# Design review: a minibinder for a Myxococcota Uma2 family endonuclease

The binder covered a surface of this Uma2 family endonuclease where a helix lies beside β-strands, forming a hydrophobic patch with a charged rim. All structures and binding effects here were computed rather than measured, and may be mistaken.

Target sequence: MTATAERDRSVRPMTFEEAARLDPNEQPGEIVDGEWIPVTKSTWRHGEITSAINFLLRLYAREHPGWSVSVADPGVKLARNPDRLRGPDVAMVRAERVPTGKGVDGWLDGAPDVAVEVAGDSQTISEMTKKALEYLSAGAQMVWVVDAEPRRLVLFTPPDHVRILGPDDVLEGGDVLPGFSCKVAEMFV

Starting 65-residue binder: MSEDEYEDLDPDERAERMAELLERALDMGPELREIAEEEGFDPSFDYSFEELERLLDVLDALRAA

Modelled complex:
């Protein structure tokens, strides 16, 4: 009888180790609630905004030693059992947190100190909000959720604060990024 | 929802509730900021989700009048 076999075919949660062994020609993705969730190609506009934010953050990091800035969906390991793996569009961490290994050990342990998510055309406010709260729960000190239409930034800070910034507003780094200041419009080229 | 009720929600329920509140706030756009200022809410617009819910409750009350 195959009843036990069908139960044995039950999908078990995806792990970081399994994700790190995926064929490099497979579609990239994330681990959400133990499931591999493929990501779609970014639009050119998404890349322009990501590039602008990376530039601003790298300028800051050049003048403020002890920060590392990463882009292009670096893996961040937010939780285990079930494993949760995200790839933020831009991330900043204190330099001592930078991973030096390969595979799973090349991914960040815990949330970045600053995580940036640029919303894609199909992503909802609800999906982006839940993702931002995952970062906060895993230790992020700032999460930026950036929309192109309308042009805005939603800033999440611990424990559960939000601030909605339009293009004419100034984003201040506060205690997290002392001395950082930019007009939100600068993120949109 | 009262402050105590928020503390009783599990993390997934809190995230879902926060997302619902934020979606409502974003749908209002600039009107939310105007109402917050008129009603004496913090002009920084840096709110806990409880404070955001209170602001949206004020809006609902004003529209019902």
């Amino acid at each position: 009888m195959t009843a036990t076999a069908e139960r044995d075919r039950s999908v078990r949660p995806m792990t970081f180790e399994e994700a790190a062994r995926l064929d490099p020609n497979e579609q990239p993705g994330e681990i959400v609630d133990g499931e591999w969730i493929p990501v779609t190609k970014s639009t050119w506009r998404h890349g322009e905004i990501t590039s602008a934010i990376n530039f601003l953050l790298r300028l800051y990091a050049r003048e403020h030693p002890g920060w590392s800035v990463s882009v292009a969906d670096p893996g961040v390991k937010l939780a285990r059992n079930p494993d949760r793996l995200r790839g933020p569009d831009v991330a900043m961490v204190r330099a001592e947190r930078v991973p030096t290994g390969k595979g799973v050990d090349g991914w960040l342990d815990g949330a970045p100190d600053v995580a940036v998510e640029v919303a894609g055309d199909s992503q909802t406010i609800s999906e982006m909000t839940k993702k931002a709260l995952e970062y906060l729960s895993a230790g992020a000190q700032m999460v930026w959720v950036v929309d192109a239409e309308p042009r805005r930034l939603v800033l999440f800070t611990p424990p559960d604060h939000v601030r909605i910034l339009g293009p004419d507003d100034v984003l201040e780094g506060g205690d997290v990024l002392p001395g950082f200041s930019c007009k939100v419009a600068e993120m949109f080229v | 929802m009262s402050e105590d009720e928020y503390e009783d929600l599990d993390p997934d329920e809190r995230a879902e509730r926060m997302a619902e509140l934020l979606e409502r706030a974003l749908d209002m756009g600039p009107e939310l900021r105007e109402i917050a200022e008129e009603e004496g809410f913090d002009p920084s617009f840096d709110y806990s989700f409880e404070e955001l819910e209170r602001l949206l409750d004020v809006l609902d009350a004003l529209r019902a009048a």

The binder's second helix laid M18, A19, L22, E23 and L26 across the patch, while the following loop ran along the target's strand at H161–R163. Residues numbered above 100 are the target's, and the rest are the binder's unless stated otherwise.

## 1. L22H/F45W/L52Q

Relative to the starting design, the predicted binding outcome for L22H/F45W/L52Q was a large loss. L22 had rested against T129, V154, F156 and I164, whereas F45 and L52 only grazed the target. The mutant could not be placed reliably; polar histidine may have suited that greasy site poorly.

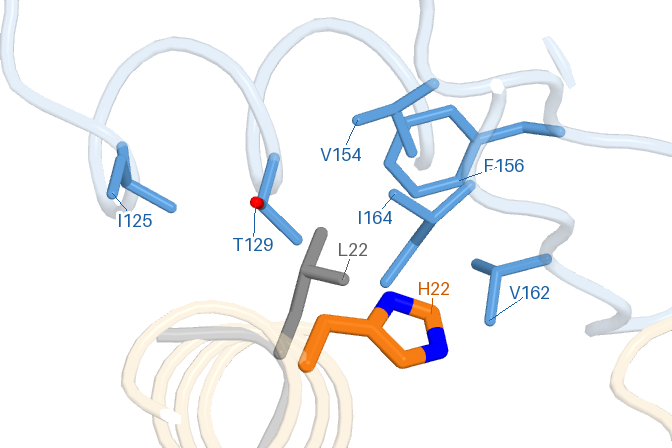
L22H overlaid on the earlier pose near V154 and F156, with the old side chain gray, the new one orange and target residues blue. Throughout, dashed lines are the polar contacts of just the one model drawn; the text goes by what most predictions agree on, which may be fewer bonds.

## 2. M18H/S44W/S48L

M18H/S44W/S48L merited a look because it greatly impaired modelled binding. M18 had contacted L133 and V162, S44's backbone had hydrogen-bonded to R163, and S48 had touched H161. No dependable complex emerged, perhaps partly because histidine replaced a flexible, nonpolar side chain.

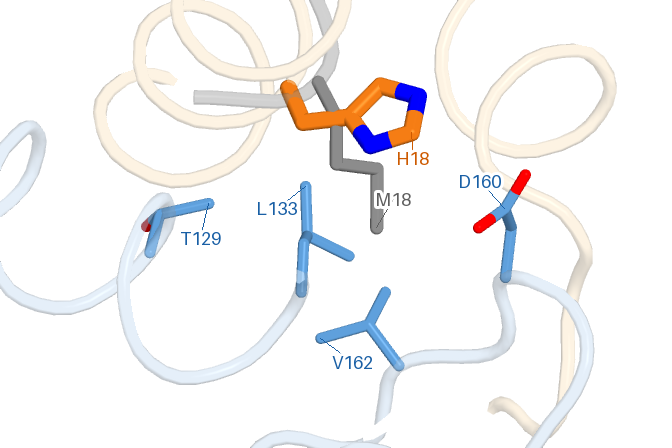
M18H beside target L133, D160 and V162.

## 3. E16D/A19H/S48K

The prediction for E16D/A19H/S48K was much weaker binding. A19 had sat against S126 and T129, with E16 brushing K130. Histidine may have crowded the target helix, although the mutant's position was too uncertain to tell.

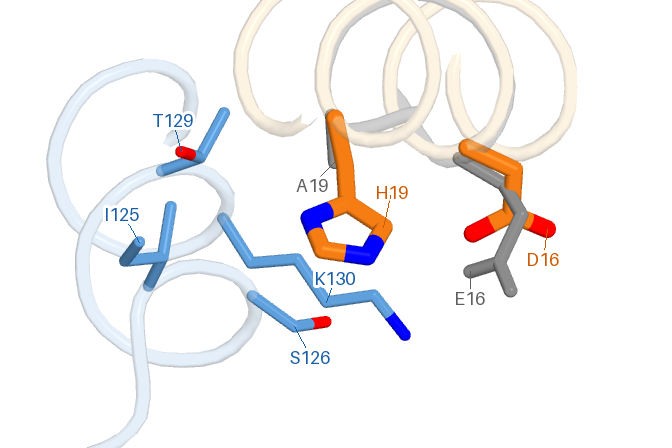
A19H and E16D near target S126, T129 and K130.

## 4. L26A/S44V/A65V

With L26A/S44V/A65V introduced, binding was expected to weaken sharply. L26 had spanned I125, R152, V154 and I164, while A65 had no lasting contact. Alanine offers less hydrophobic surface, but without a trustworthy structure the loss could not be assigned to it.

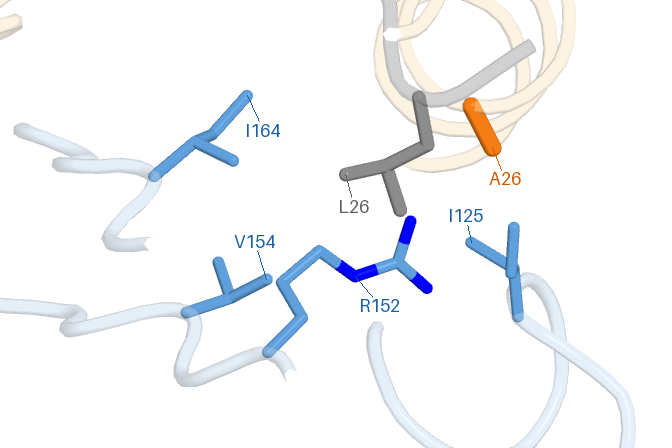
L26A among target I125, R152, V154 and I164.

## 5. L22M/R33I/Y47A

Against the best design so far, still the starting binder, L22M/R33I/Y47A was a predicted loss. M22 kept leucine's contacts, and A47 kept the backbone hydrogen bond to V162. I33 gave up arginine's salt bridge with D169 and hydrogen bond to I164's backbone, a plausible cost, and D46's bond to H161 also disappeared.

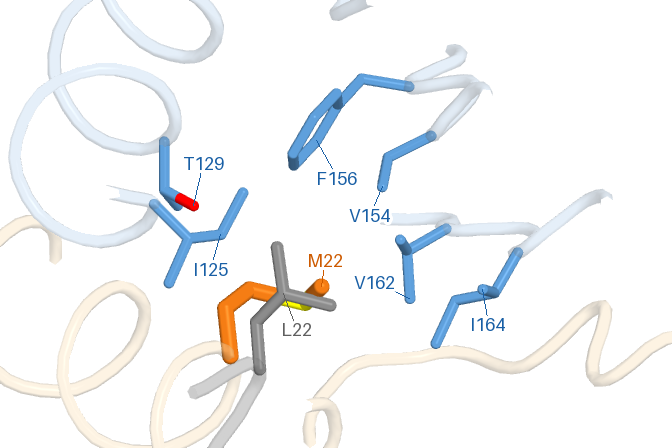
L22M against target T129, V154, F156 and V162.

## 6. M18H/D46V/F49K

M18H/D46V/F49K was notable for a steep fall in computed binding. H18 left hydrophobic L133 and V162 to bond with D160's backbone. V46 lost the hydrogen bond to H161, and K49 lost the backbone bond to D160. Binder D12 also approached target D33, possibly adding repulsion.

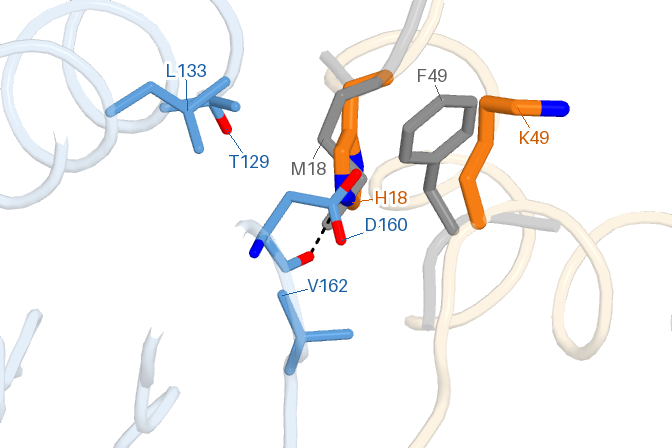
M18H and F49K near target L133, D160 and V162.

## 7. M18W/L26Y/S48L

Modelling M18W/L26Y/S48L gave severely impaired binding. Bulky rings replaced both M18, which had lain on L133 and V162, and L26 at the patch's other end. No reliable arrangement was found, leaving their separate effects unknown.

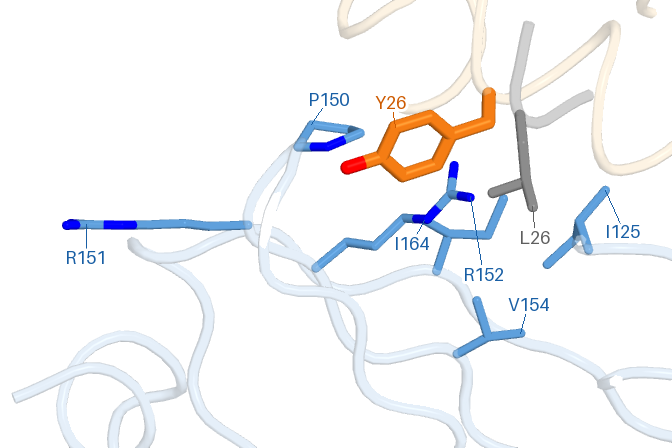
L26Y near target I125, P150, R152 and V154.

## 8. R33Y/F45E/D46V

Introducing R33Y/F45E/D46V was predicted to weaken binding. Y33 still hydrogen-bonded to I164's backbone but lacked the charge to pair with D169. V46 lay along H161–R163 without aspartate's hydrogen bond, and E45 only skimmed R163. The added packing apparently did not repay the lost polar contacts.

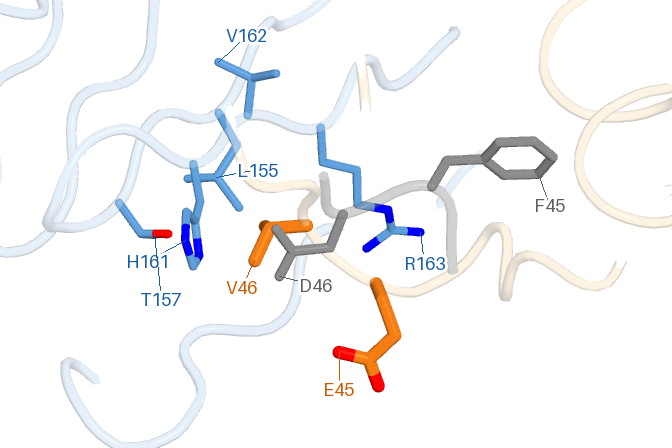
D46V and F45E along target H161, V162 and R163.

## 9. A15W/A19H/S48Y

The computed outcome for A15W/A19H/S48Y, compared with the best design so far, was a heavy loss. Both alanines had faced the target helix, with A15 just reaching K130 and L133. The mutant's placement was unresolved, but a second loss involving A19H suggested limited room there.

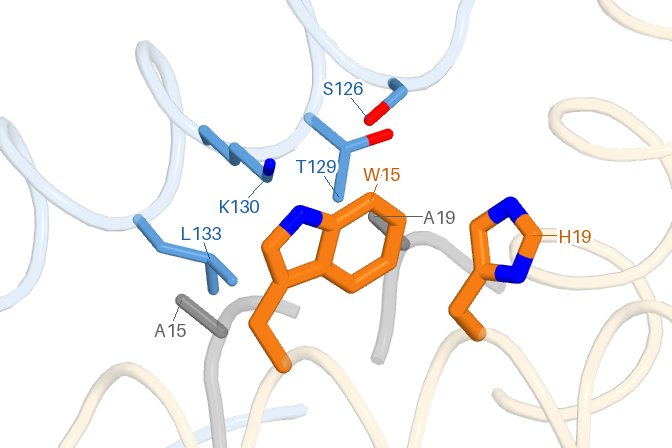
A15W and A19H overlaid on the earlier pose beside target S126, T129, K130 and L133.

## 10. A15L/L26M/Y47A

A15L/L26M/Y47A drew attention because predicted binding dropped greatly. L15 gained packing against T129 and K130, and A47 preserved the backbone bond, but M26 no longer reached V154 or I164. That retreat, or removal of the Y47 ring, may have mattered; the contacts did not explain so large a drop.

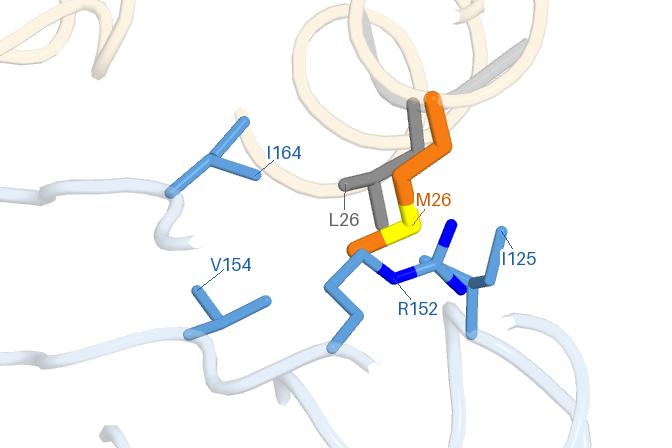
L26M beside target I125, R152, V154 and I164.

## 11. L26Y/S44D/D46Y

The model returned weaker binding for L26Y/S44D/D46Y. Y26 retained I125, R152 and V154 but lost I164 and formed no hydrogen bond. D44 made a salt bridge with R163, and Y46 spread over L155, T157, H161 and R163. These seemingly useful additions left the loss unexplained.

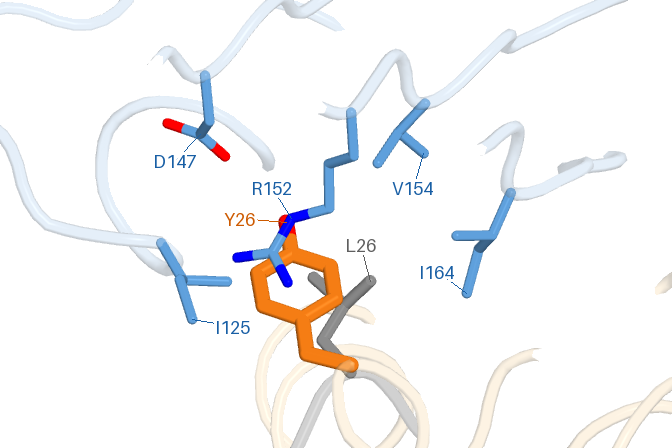
L26Y near target I125, D147, R152 and V154.

## 12. L22M/L26A/D46K

With L22M/L26A/D46K in place, binding was expected to stay about the same. A26 surrendered most of leucine's packing, M22 exchanged F156 for V162, and K46 lay against H161 and R163. New contacts elsewhere, including a hydrogen bond from E23 to S126's backbone, may have compensated. The mutations were not kept.

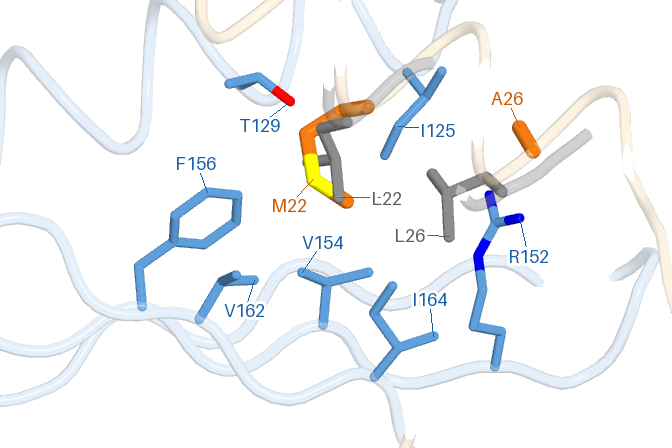
L22M and L26A facing target I125, T129, R152 and V162.

## 13. L22F/E23F/D46S

Set against the best design so far, L22F/E23F/D46S was a large predicted loss. L22 had occupied the middle of the patch, with E23 against I125. Adjacent phenylalanines may have been too bulky, though no credible complex was available to show it.

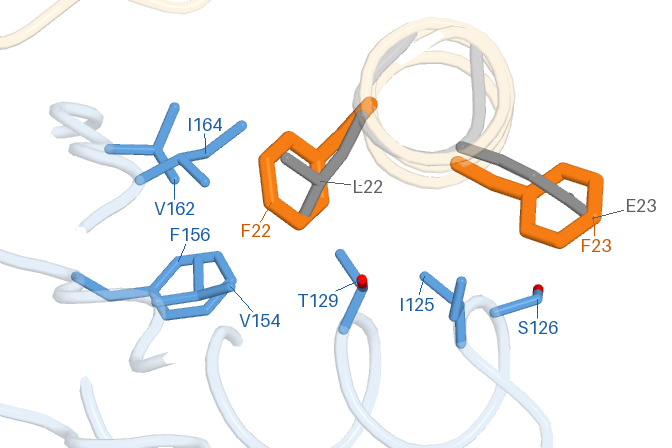
L22F and E23F near target I125, T129 and F156.

## 14. L22V/L26Y/D46P

L22V/L26Y/D46P merited a look because it greatly improved modelled binding. Y26 nestled among I125, D147, P150, R152 and V154, hydrogen-bonding to D147 and, through its backbone, to R152. The smaller V22 touched T129 and V162, P46 lined H161–R163, and Y6 gained a hydrogen bond to D160.

Since L26Y had also appeared in losing mutants, its value probably depended on its partners. Valine may have let the helix settle so that tyrosine's hydroxyl reached D147, while proline may have stiffened the loop. All three mutations were carried forward.

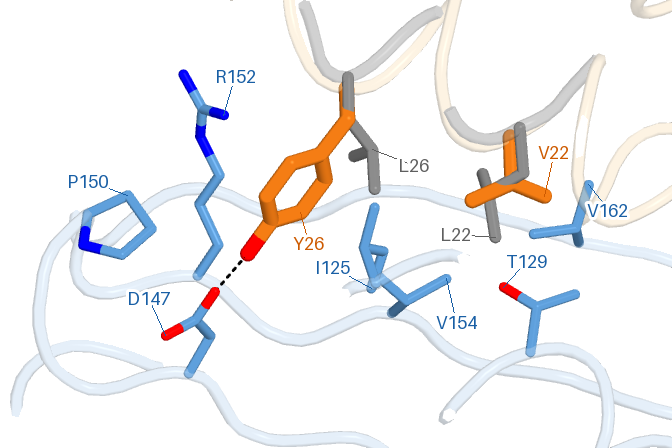
L26Y and L22V with target T129, D147, P150, R152 and V162.

## 15. D8G/Y26N/P46G

The prediction for D8G/Y26N/P46G was much weaker binding than for mutant 14. The shorter N26 reached only R152, losing the D147 bond and most of the ring's packing. G46 scarcely met the strand and probably loosened the loop. Position 8 had no steady contact either way.

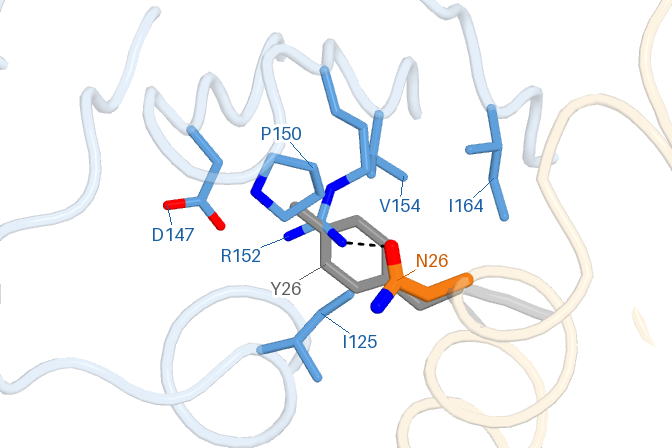
Y26N near target I125, D147, P150 and R152.

## 16. Y6K/P43W/Y47H

Adding Y6K/P43W/Y47H to mutant 14 was predicted to weaken binding. W43 and H47 kept their backbone bonds to R163 and V162, whereas K6 lost tyrosine's packing and hydrogen bond with D160. That seemed the likeliest cost, despite a new salt bridge from R14 to D160.

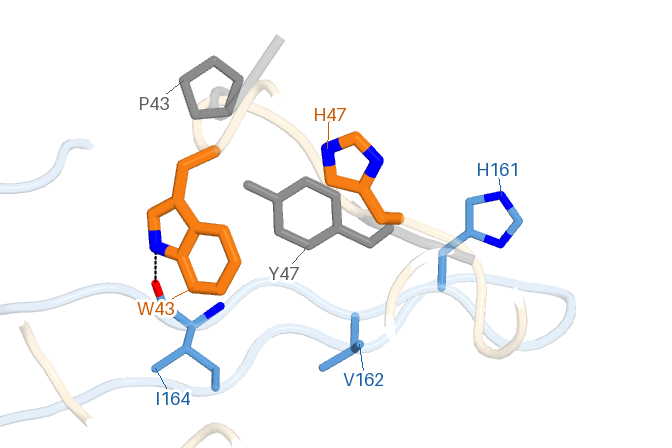
Y47H and P43W beside target H161, V162 and I164.

## 17. Y26A/S44V/P46D

Compared with mutant 14, the computed outcome for Y26A/S44V/P46D was a large loss. A26 touched only R152, and Y6 parted from D160. V44 preserved its backbone bond and D46 gained a salt bridge with R163, apparently too little to replace the tyrosine and proline.

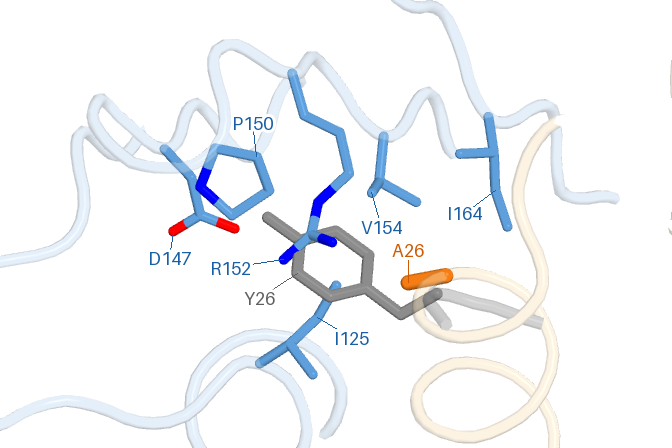
Y26A among target I125, D147, R152 and V154.

## 18. S2T/G29L/L32Y

S2T/G29L/L32Y was notable for improving predicted binding over mutant 14. G29 had hardly reached R152, whereas L29 rested on I164, which positions 22 and 26 had stopped covering. P30 and P43 gained contacts with R152 and D169, respectively. T2 and Y32 made no steady contact, so leucine was the likeliest contributor, though it was never tested alone. All three mutations were kept.

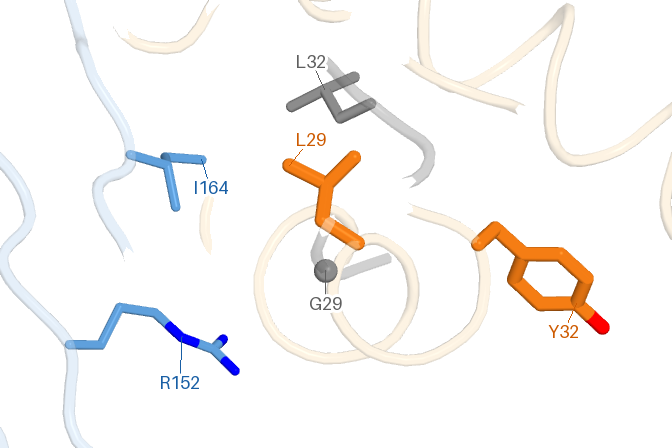
G29L and L32Y with target R152 and I164.

## What the target wants from a binder

Mutant 18 was the best overall, carrying S2T/L22V/L26Y/G29L/L32Y/D46P. Its interface was confidently modelled, and its predicted binding was far better than the starting design's.

Final sequence: MTEDEYEDLDPDERAERMAELVERAYDMLPEYREIAEEEGFDPSFPYSFEELERLLDVLDALRAA

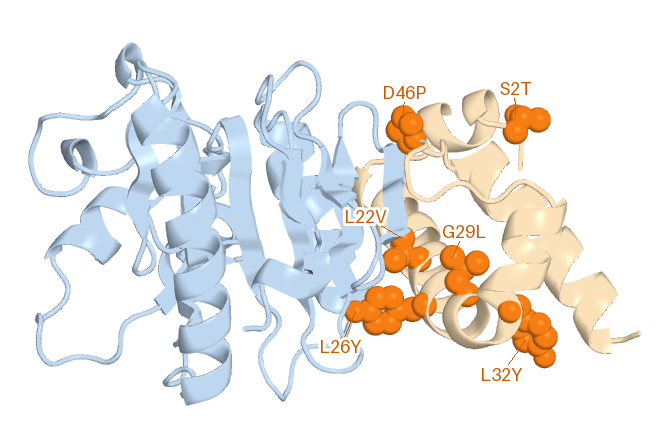
The final complex, with the target pale blue, the binder pale orange and side chains changed from the start as orange spheres.

The predictions favored a helix presenting nonpolar side chains to the patch: methionine at 18, a small residue at 19, valine at 22 and leucine at 29. They favored tyrosine at 26, bonded to D147, when V22 and P46 accompanied it. At the rim, the preferred designs paired Y6 with D160 and R33 with D169, while the loop held the target strand through P46's packing and backbone bonds from positions 43 and 47.

The predictions disfavored mutants with rings at 18, 19 or 22, without arginine at 33, or with a small replacement for a well-seated Y26. Extra loop contacts with R163 did not ensure a gain. Because every mutant combined several mutations, these preferences remain inferences about combinations.